# Fitting a minibinder to a basic, helical site on a GIY-YIG protein

Arginine and lysine side chains are charged at the tip but greasy along the stem, so a surface rich in them asks a binder both to pair charges and to pack against hydrocarbon. This site, on a bacterial GIY-YIG domain-containing protein, posed that problem for a 74-residue helical minibinder. All structures and binding effects described here were computed, and none was measured.

Target sequence: MTQDIRVSARPARTGGAATHWHVYLLECADGTLYCGVTTDLARRLAQHNGLAPGGARYTSGRRPVRLLASRVCAHKSAALRLECAVKARPRAEKILFLQQGVVAPC

Starting binder: SYSAMLRAGLLSEDEKMAISEHLGDQLQELQNAYDREMRRRGASGARLARLRREGREAFAEWPEFVMLWAAEDQ

The predicted pose of the binder on its target:
Amino acid sequence: MTQDIRVSARPARTGGAATHWHVYLLECADGTLYCGVTTDLARRLAQHNGLAPGGARYTSGRRPVRLLASRVCAHKSAALRLECAVKARPRAEKILFLQQGVVAPC
Amino acid sequence: SYSAMLRAGLLSEDEKMAISEHLGDQLQELQNAYDREMRRRGASGARLARLRREGREAFAEWPEFVMLWAAEDQ
């Protein structure tokens, strides 16, 4: 009910539930890793592989790429901080850190 | 600079995303170029030093932008 004036006036809805922020890690054909953030992981992966427009310059020359790991964050700020932290880690630590690490401020 | 534009409120959310990806991709390209030069036979110390400097600069710019953007939503 209520809200009623209007549904949009009922601010019980949190923005985090409607938008999923993914931090993801790809393996490129040359063996290098690519870390990014997106709100639509399936679409972004297709873009990286050239199956849809909008791919990244880095990955377009290194196709095919495959998803190694990803993590959903509750908020945009958390995803951005995690992306920063993952990019700062050595290659050998990136997957585990993405999956299990506690995000410190970058 | 991109960070100055961000602080001034001049960027849409789509523009912030595009800039962040652009800066992050530059960083990734420089890190990869450094790694490739390190493995090349006859690697150039001068080229390694240049790539390391450029990578350090890019790594400063991108995290600054991303952390400012992350702070906006608080």
């Amino acid at each position: 009910m209520t809200q009623d004036i209007r549904v949009s006036a009922r601010p019980a809805r949190t923005g985090g539930a409607a938008t999923h922020w993914h931090v993801y890690l790809l393996e490129c054909a040359d063996g290098t890793l690519y870390c990014g953030v997106t709100t639509d992981l399936a679409r972004r992966l297709a873009q990286h592989n050239g199956l849809a427009p909008g791919g990244a310059r880095y990955t377009s020359g290194r196709r095919p790429v495959r998803l190694l790991a990803s993590r959903v964050c509750a908020h945009k700020s958390a995803a951005l901080r995690l992306e920063c932290a993952v990019k700062a880690r050595p290659r050998a630590e990136k997957i585990l850190f993405l999956q299990q690490g506690v995000v410190a401020p970058c | 600079s991109y960070s100055a534009m961000l602080r001034a409120g001049l960027l849409s959310e789509d523009e912030k995303m595009a800039i962040s990806e652009h800066l992050g991709d530059q960083l990734q390209e420089l890190q990869n170029a450094y790694d490739r030069e390190m493995r090349r036979r006859g690697a150039s110390g001068a080229r390694l030093a240049r790539l390391r400097r450029e990578g350090r600069e890019a790594f400063a710019e991108w995290p600054e932008f991303v952390m400012l953007w992350a702070a906006e939503d608080q």

Each round was compared with the parent sequence, the best design up to that point, and its substitutions were carried forward only where stated.

## The acidic face of helix 2

In round 1, p.Glu13Leu was predicted to be tolerated. The binder's Glu13 had formed a salt bridge with target Lys76, whereas leucine only grazed target Trp21. That exchange cost nothing evident, suggesting that the ion pair was dispensable.

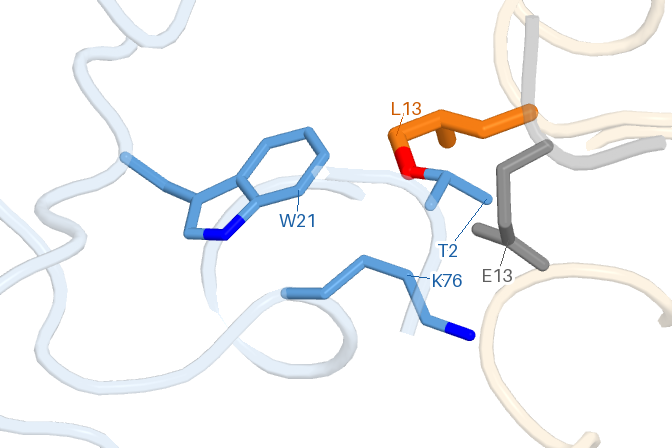
The p.Glu13Leu site with target Trp21 and Lys76, showing the old side chain in gray, the new one in orange and target residues in blue. Only one of the repeated predictions is pictured each time, with dashes for its possible hydrogen bonds; some don't hold up in repeat predictions, and the text doesn't count them.

With p.Glu21Phe in round 2, predicted affinity fell. Phenylalanine lay against target Arg44, where glutamate had made a salt bridge. An aromatic ring can stack on arginine, but here that apparently did not make up for the lost charge pairing.

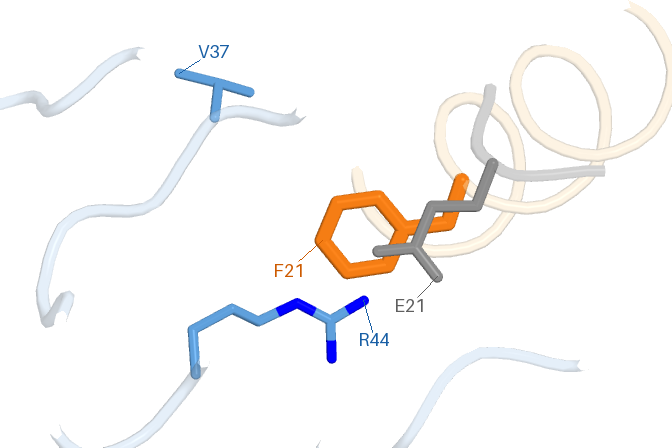
The p.Glu21Phe substitution beside target Val37 and Arg44.

Round 3, p.Glu21Asp/p.Trp62Lys, was predicted to be severely damaging. No reliable binding arrangement emerged. Aspartate shortened the acid that had reached target Arg44, while lysine put a positive charge where helix 3 had rested on target Glu83, Cys84 and Lys87. Either change could have been responsible.

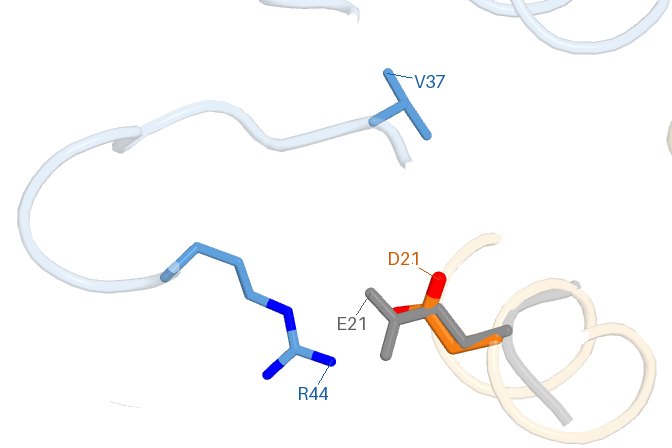
The p.Glu21Asp substitution, laid onto the earlier design's pose, with target Val37 and Arg44.

The calculation disfavored p.Asn32Gly in round 4. Asparagine had packed against target Thr32 and Tyr58, and glycine kept no lasting contact. Glycine also tends to destabilize helices, which may have added to the cost.

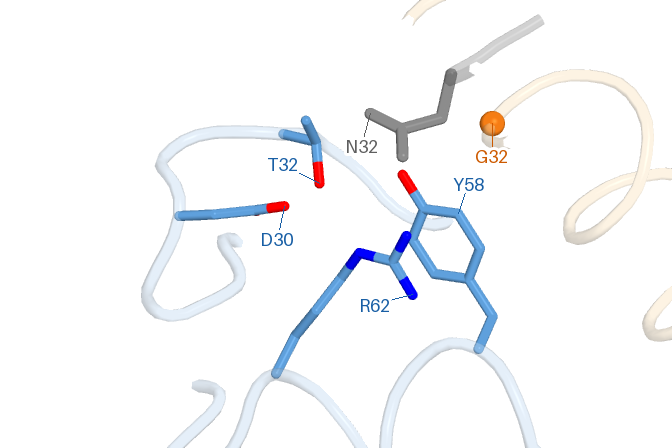
The p.Asn32Gly site with target Thr32, Tyr58 and Arg62.

## Helix 3 against the target's helix

In round 5, p.Ala70His scored far below the parent sequence. The binder's alanine had nestled among target Ser77, Leu80 and Arg81, and with histidine the complex could not be modelled with confidence. A space suited to a methyl group probably could not accept a ring.

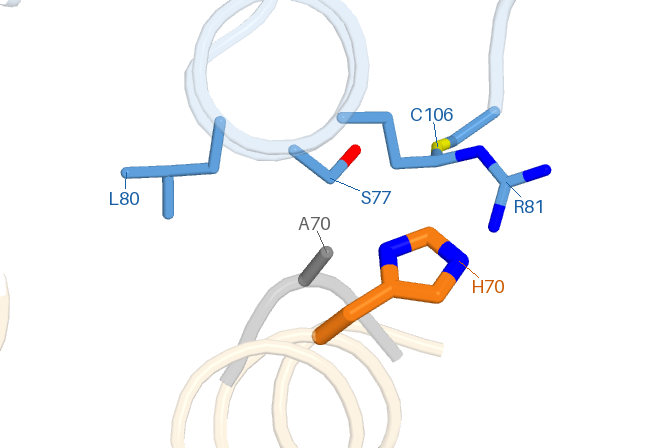
The p.Ala70His substitution among target Ser77, Leu80 and Arg81.

Predicted affinity rose with p.Trp62Phe in round 6. Phenylalanine kept tryptophan's packing on target Cys84 and Lys87, though not on Glu83. Elsewhere, binder Met17 gained contact with target Val37, and binder Met67 with target Cys84. The smaller ring may have let the helices settle more closely, and this design became the parent sequence.

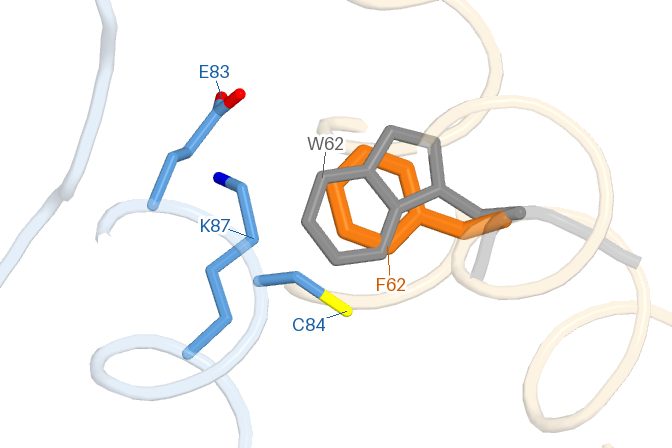
The p.Trp62Phe substitution against target Glu83, Cys84 and Lys87.

Round 7 introduced p.Ala70Tyr, which the calculation strongly disfavored. Alanine's fit against target Ser77, Leu80 and Arg81 gave way to an uncertain placement of the binder. As with histidine, crowding was the likely cause.

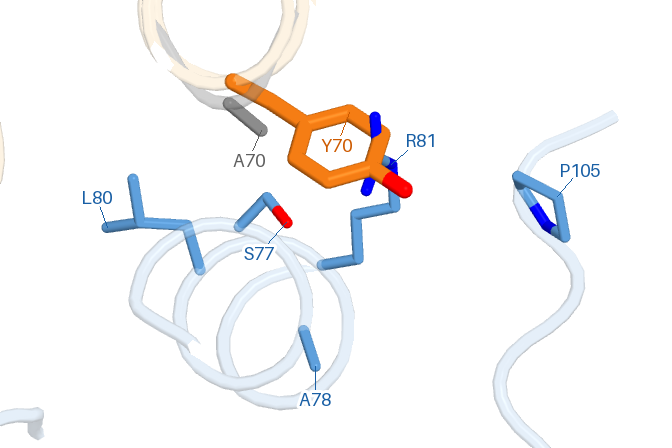
The p.Ala70Tyr substitution, laid onto the earlier design's pose, with target Ser77, Leu80 and Arg81.

## The target's Arg57–Arg62 stretch and the contacts of helix 3

In round 8, p.His22Glu/p.Asn32Asp scored level with the parent sequence. Binder His22 had lacked a stable partner, whereas glutamate paired with target Arg57. Asp32 turned a faint touch on target Thr32 and Tyr58 into packing, hydrogen-bonded to Tyr58 and formed a salt bridge with target Arg62. The contacts did not explain why these additions brought no predicted gain.

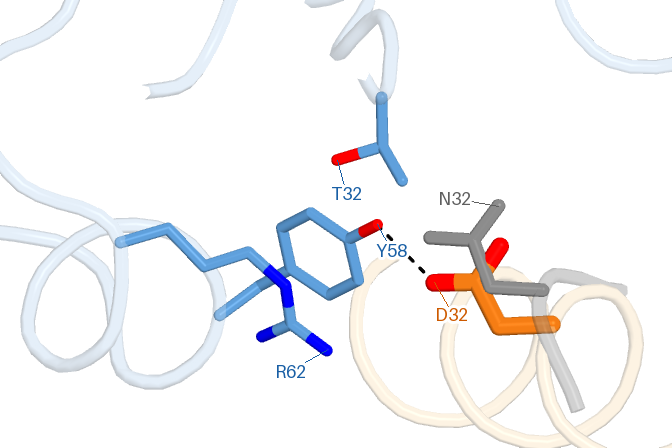
The p.Asn32Asp substitution with target Thr32, Tyr58 and Arg62.

Round 9, p.His22Glu/p.Glu29Asp, left predicted affinity essentially unchanged. In the parent sequence, Glu29 had packed on target Tyr58 and paired with target Arg62. The shorter aspartate turned to target Arg57, as did the new Glu22, so the two acids may have competed for one partner.

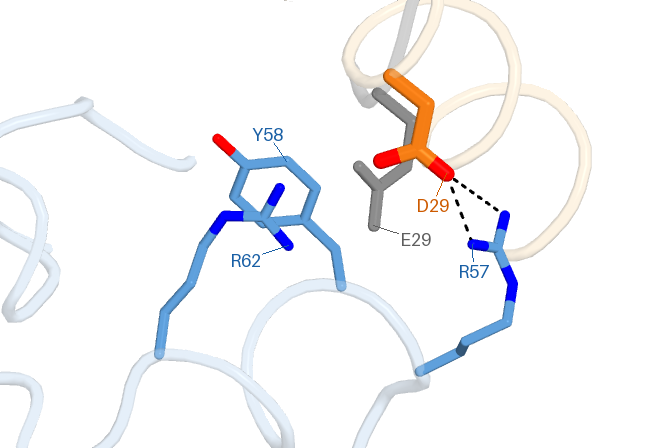
The p.Glu29Asp substitution with target Arg57, Tyr58 and Arg62.

The substitution in round 10, p.Asp73Trp, was predicted to be damaging. On helix 3, aspartate had formed a salt bridge with target Lys76, while tryptophan merely packed against Lys76 and Ser77. A small polar group seemed to suit this spot better than a broad ring.

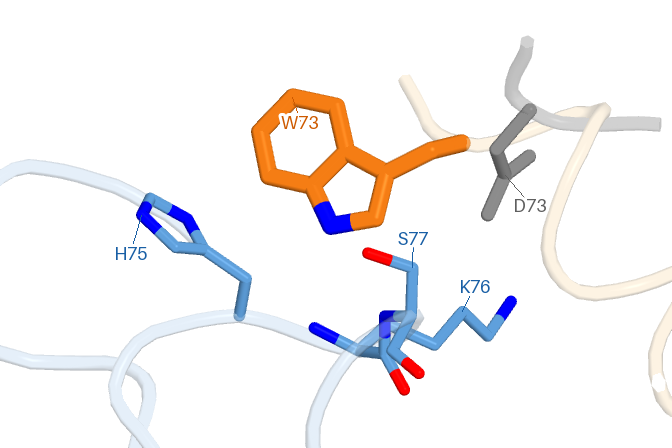
The p.Asp73Trp substitution beside target His75, Lys76 and Ser77.

Predicted affinity fell sharply in round 11 with p.Glu21Gln/p.Ala70Trp. The calculation found no dependable docking. Glutamine removed the charge that had paired with target Arg44, and tryptophan put great bulk against target Ser77, Leu80 and Arg81. Earlier rounds made both suspect, but their effects could not be separated.

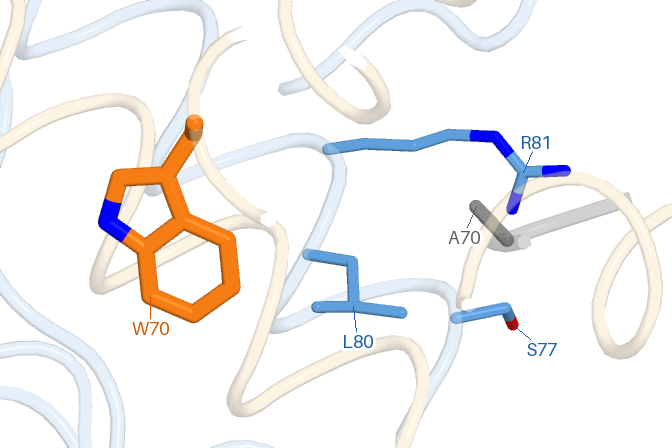
The p.Ala70Trp substitution, laid onto the earlier design's pose, with target Ser77, Leu80 and Arg81.

In round 12, p.Asn32Asp/p.Pro63Arg was predicted to be advantageous. Asp32 packed on target Thr32 and paired with target Arg62, despite lying near the like-charged target Asp30. Binder Arg63 leaned on target Cys84, which proline had only brushed. Binder Leu27 gained packing on target Lys87, and binder Phe59 on target Cys84 and Ala88, while binder Met67 left Cys84.

Replacing proline may have let helix 3 sit differently, and Asp32 had brought no net gain alongside Glu22 in round 8. Still, neither substitution was tested alone, so the credit belonged to the pair. Both entered the parent sequence.

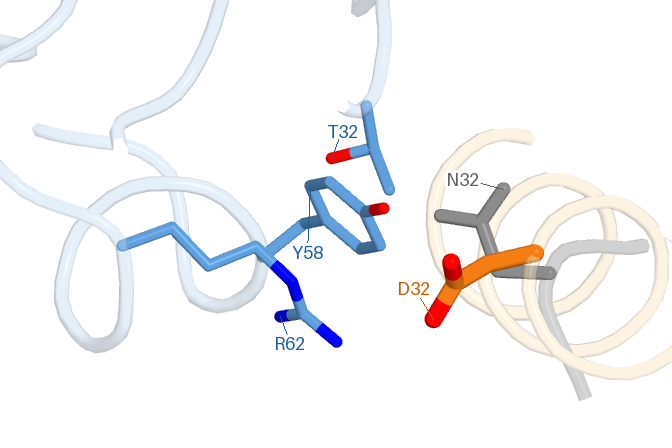
The p.Asn32Asp substitution near target Thr32, Tyr58 and Arg62.

## Contacts around target Lys87, Val37 and Tyr58

Round 13, p.Gln31Asp, was tolerated in the calculation. The binder's glutamine had hydrogen-bonded to the backbone of target Lys87, which the shorter aspartate scarcely reached. That bond apparently contributed little, and an acid near a lysine did not guarantee a salt bridge.

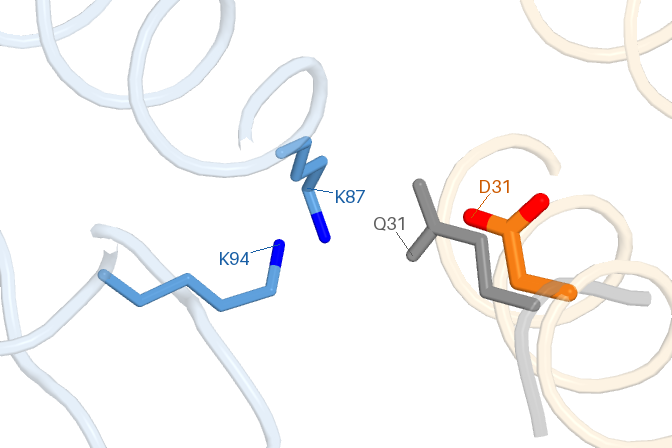
The p.Gln31Asp substitution with target Lys87 and Lys94.

Predicted affinity held steady with p.Met17Leu in round 14. Methionine had packed on target Trp21 and Val37, whereas leucine only skimmed Val37, and binder Asp32 lost its packing on target Thr32. These contacts seemed to be secondary.

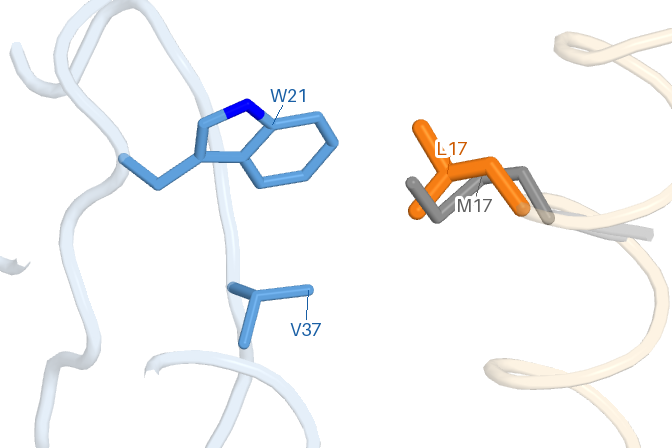
The p.Met17Leu substitution beside target Trp21 and Val37.

In round 15, p.Glu29Gly/p.Phe59Tyr scored about the same as the parent sequence. Glycine gave up the salt bridge to target Arg62 and most contact with target Tyr58. Where phenylalanine had packed on target Cys84, Lys87 and Ala88, tyrosine kept Ala88 and hydrogen-bonded to the Cys84 backbone. Binder Val66 and Met67 also gained packing on Cys84. Gains and losses may have cancelled, or both may have been small.

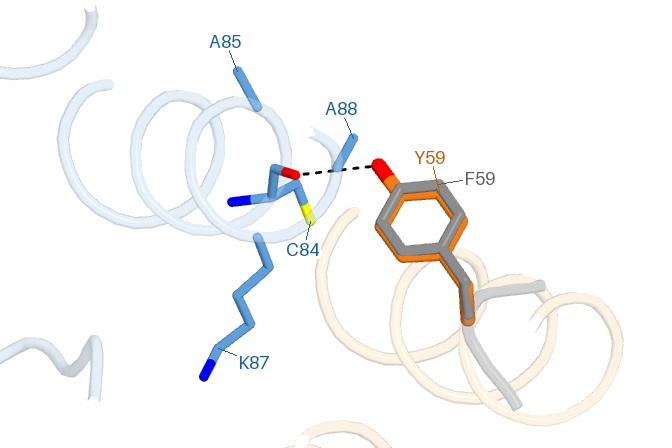
The p.Phe59Tyr substitution with target Cys84, Lys87 and Ala88.

Round 16, p.Asp25Glu/p.Gln31Leu, was predicted to be neutral. Binder Asp25 had hydrogen-bonded to target Tyr34 and the Tyr58 backbone. The longer glutamate bonded instead to the target's Arg57 backbone and packed on Ala56 and Tyr58, apparently a workable alternative. Leu31 made no persistent contact, again suggesting that the bond to target Lys87 was expendable.

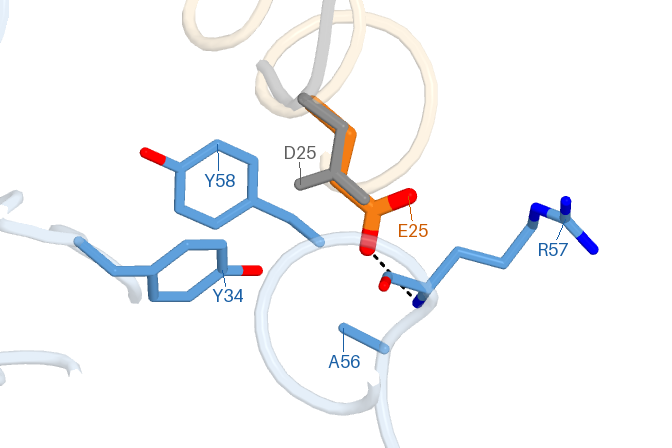
The p.Asp25Glu substitution with target Tyr34, Ala56, Arg57 and Tyr58.

The calculation favored p.Glu29Asp in round 17. Aspartate traded glutamate's contacts with target Tyr58 and Arg62 for a salt bridge to target Arg57. Binder Asp25 gained a backbone hydrogen bond to Arg57, while binder Asp32 lost its packing on target Thr32. Unlike in round 9, no Glu22 shared Arg57, and Asp32 already engaged target Arg62. Giving each arginine its own acid may explain the predicted gain, and the substitution was kept.

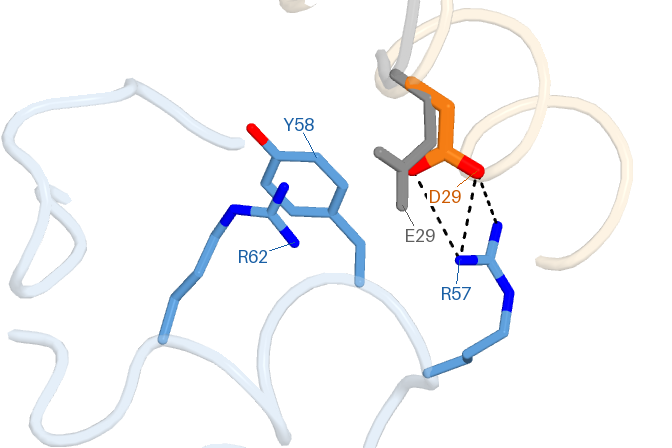
The p.Glu29Asp substitution near target Arg57, Tyr58 and Arg62.

## What this target wants

The best design carried p.Glu29Asp/p.Asn32Asp/p.Trp62Phe/p.Pro63Arg. It scored far above the starting binder, and its interface was predicted with confidence.

Final binder: SYSAMLRAGLLSEDEKMAISEHLGDQLQDLQDAYDREMRRRGASGARLARLRREGREAFAEFREFVMLWAAEDQ

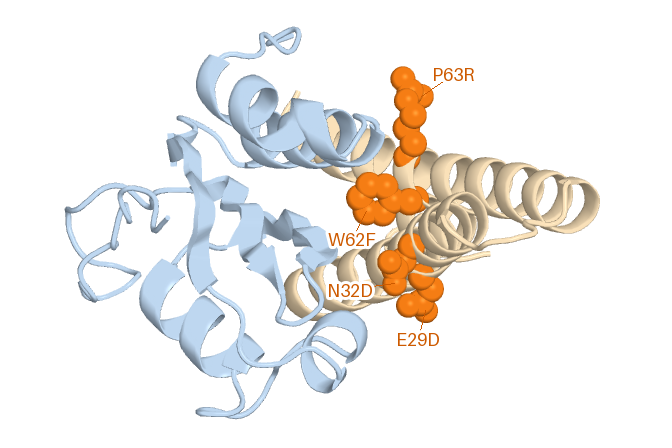
The whole final complex, with the target in pale blue, the binder in pale orange and side chains that differ from the start as orange spheres.

On binder helix 2, the predictions favored acids matched to separate target arginines: Glu21 to Arg44, Asp29 to Arg57 and Asp32 to Arg62. Binder Asp25 supported them with hydrogen bonds to target Tyr34 and the backbone of Arg57 and Tyr58. Binder positions 13, 17 and 31 accepted the changes tried, and an extra acid at 22 showed no benefit in either pairing.

On binder helix 3, the calculations preferred phenylalanine to tryptophan at 62, packed near target Cys84 along with Phe59 and Arg63, while Val66 and Trp69 covered target Leu80. They favored tiny Ala70 against target Ser77, Leu80 and Arg81, and compact Asp73 beside target Lys76, although the final model showed that aspartate packing and hydrogen-bonding to the Ser77 backbone instead of forming a salt bridge. The predictions argued against glycine at binder position 32, aromatic replacements for the acids at 21 and 73 and, most strongly, any bulky ring at 70.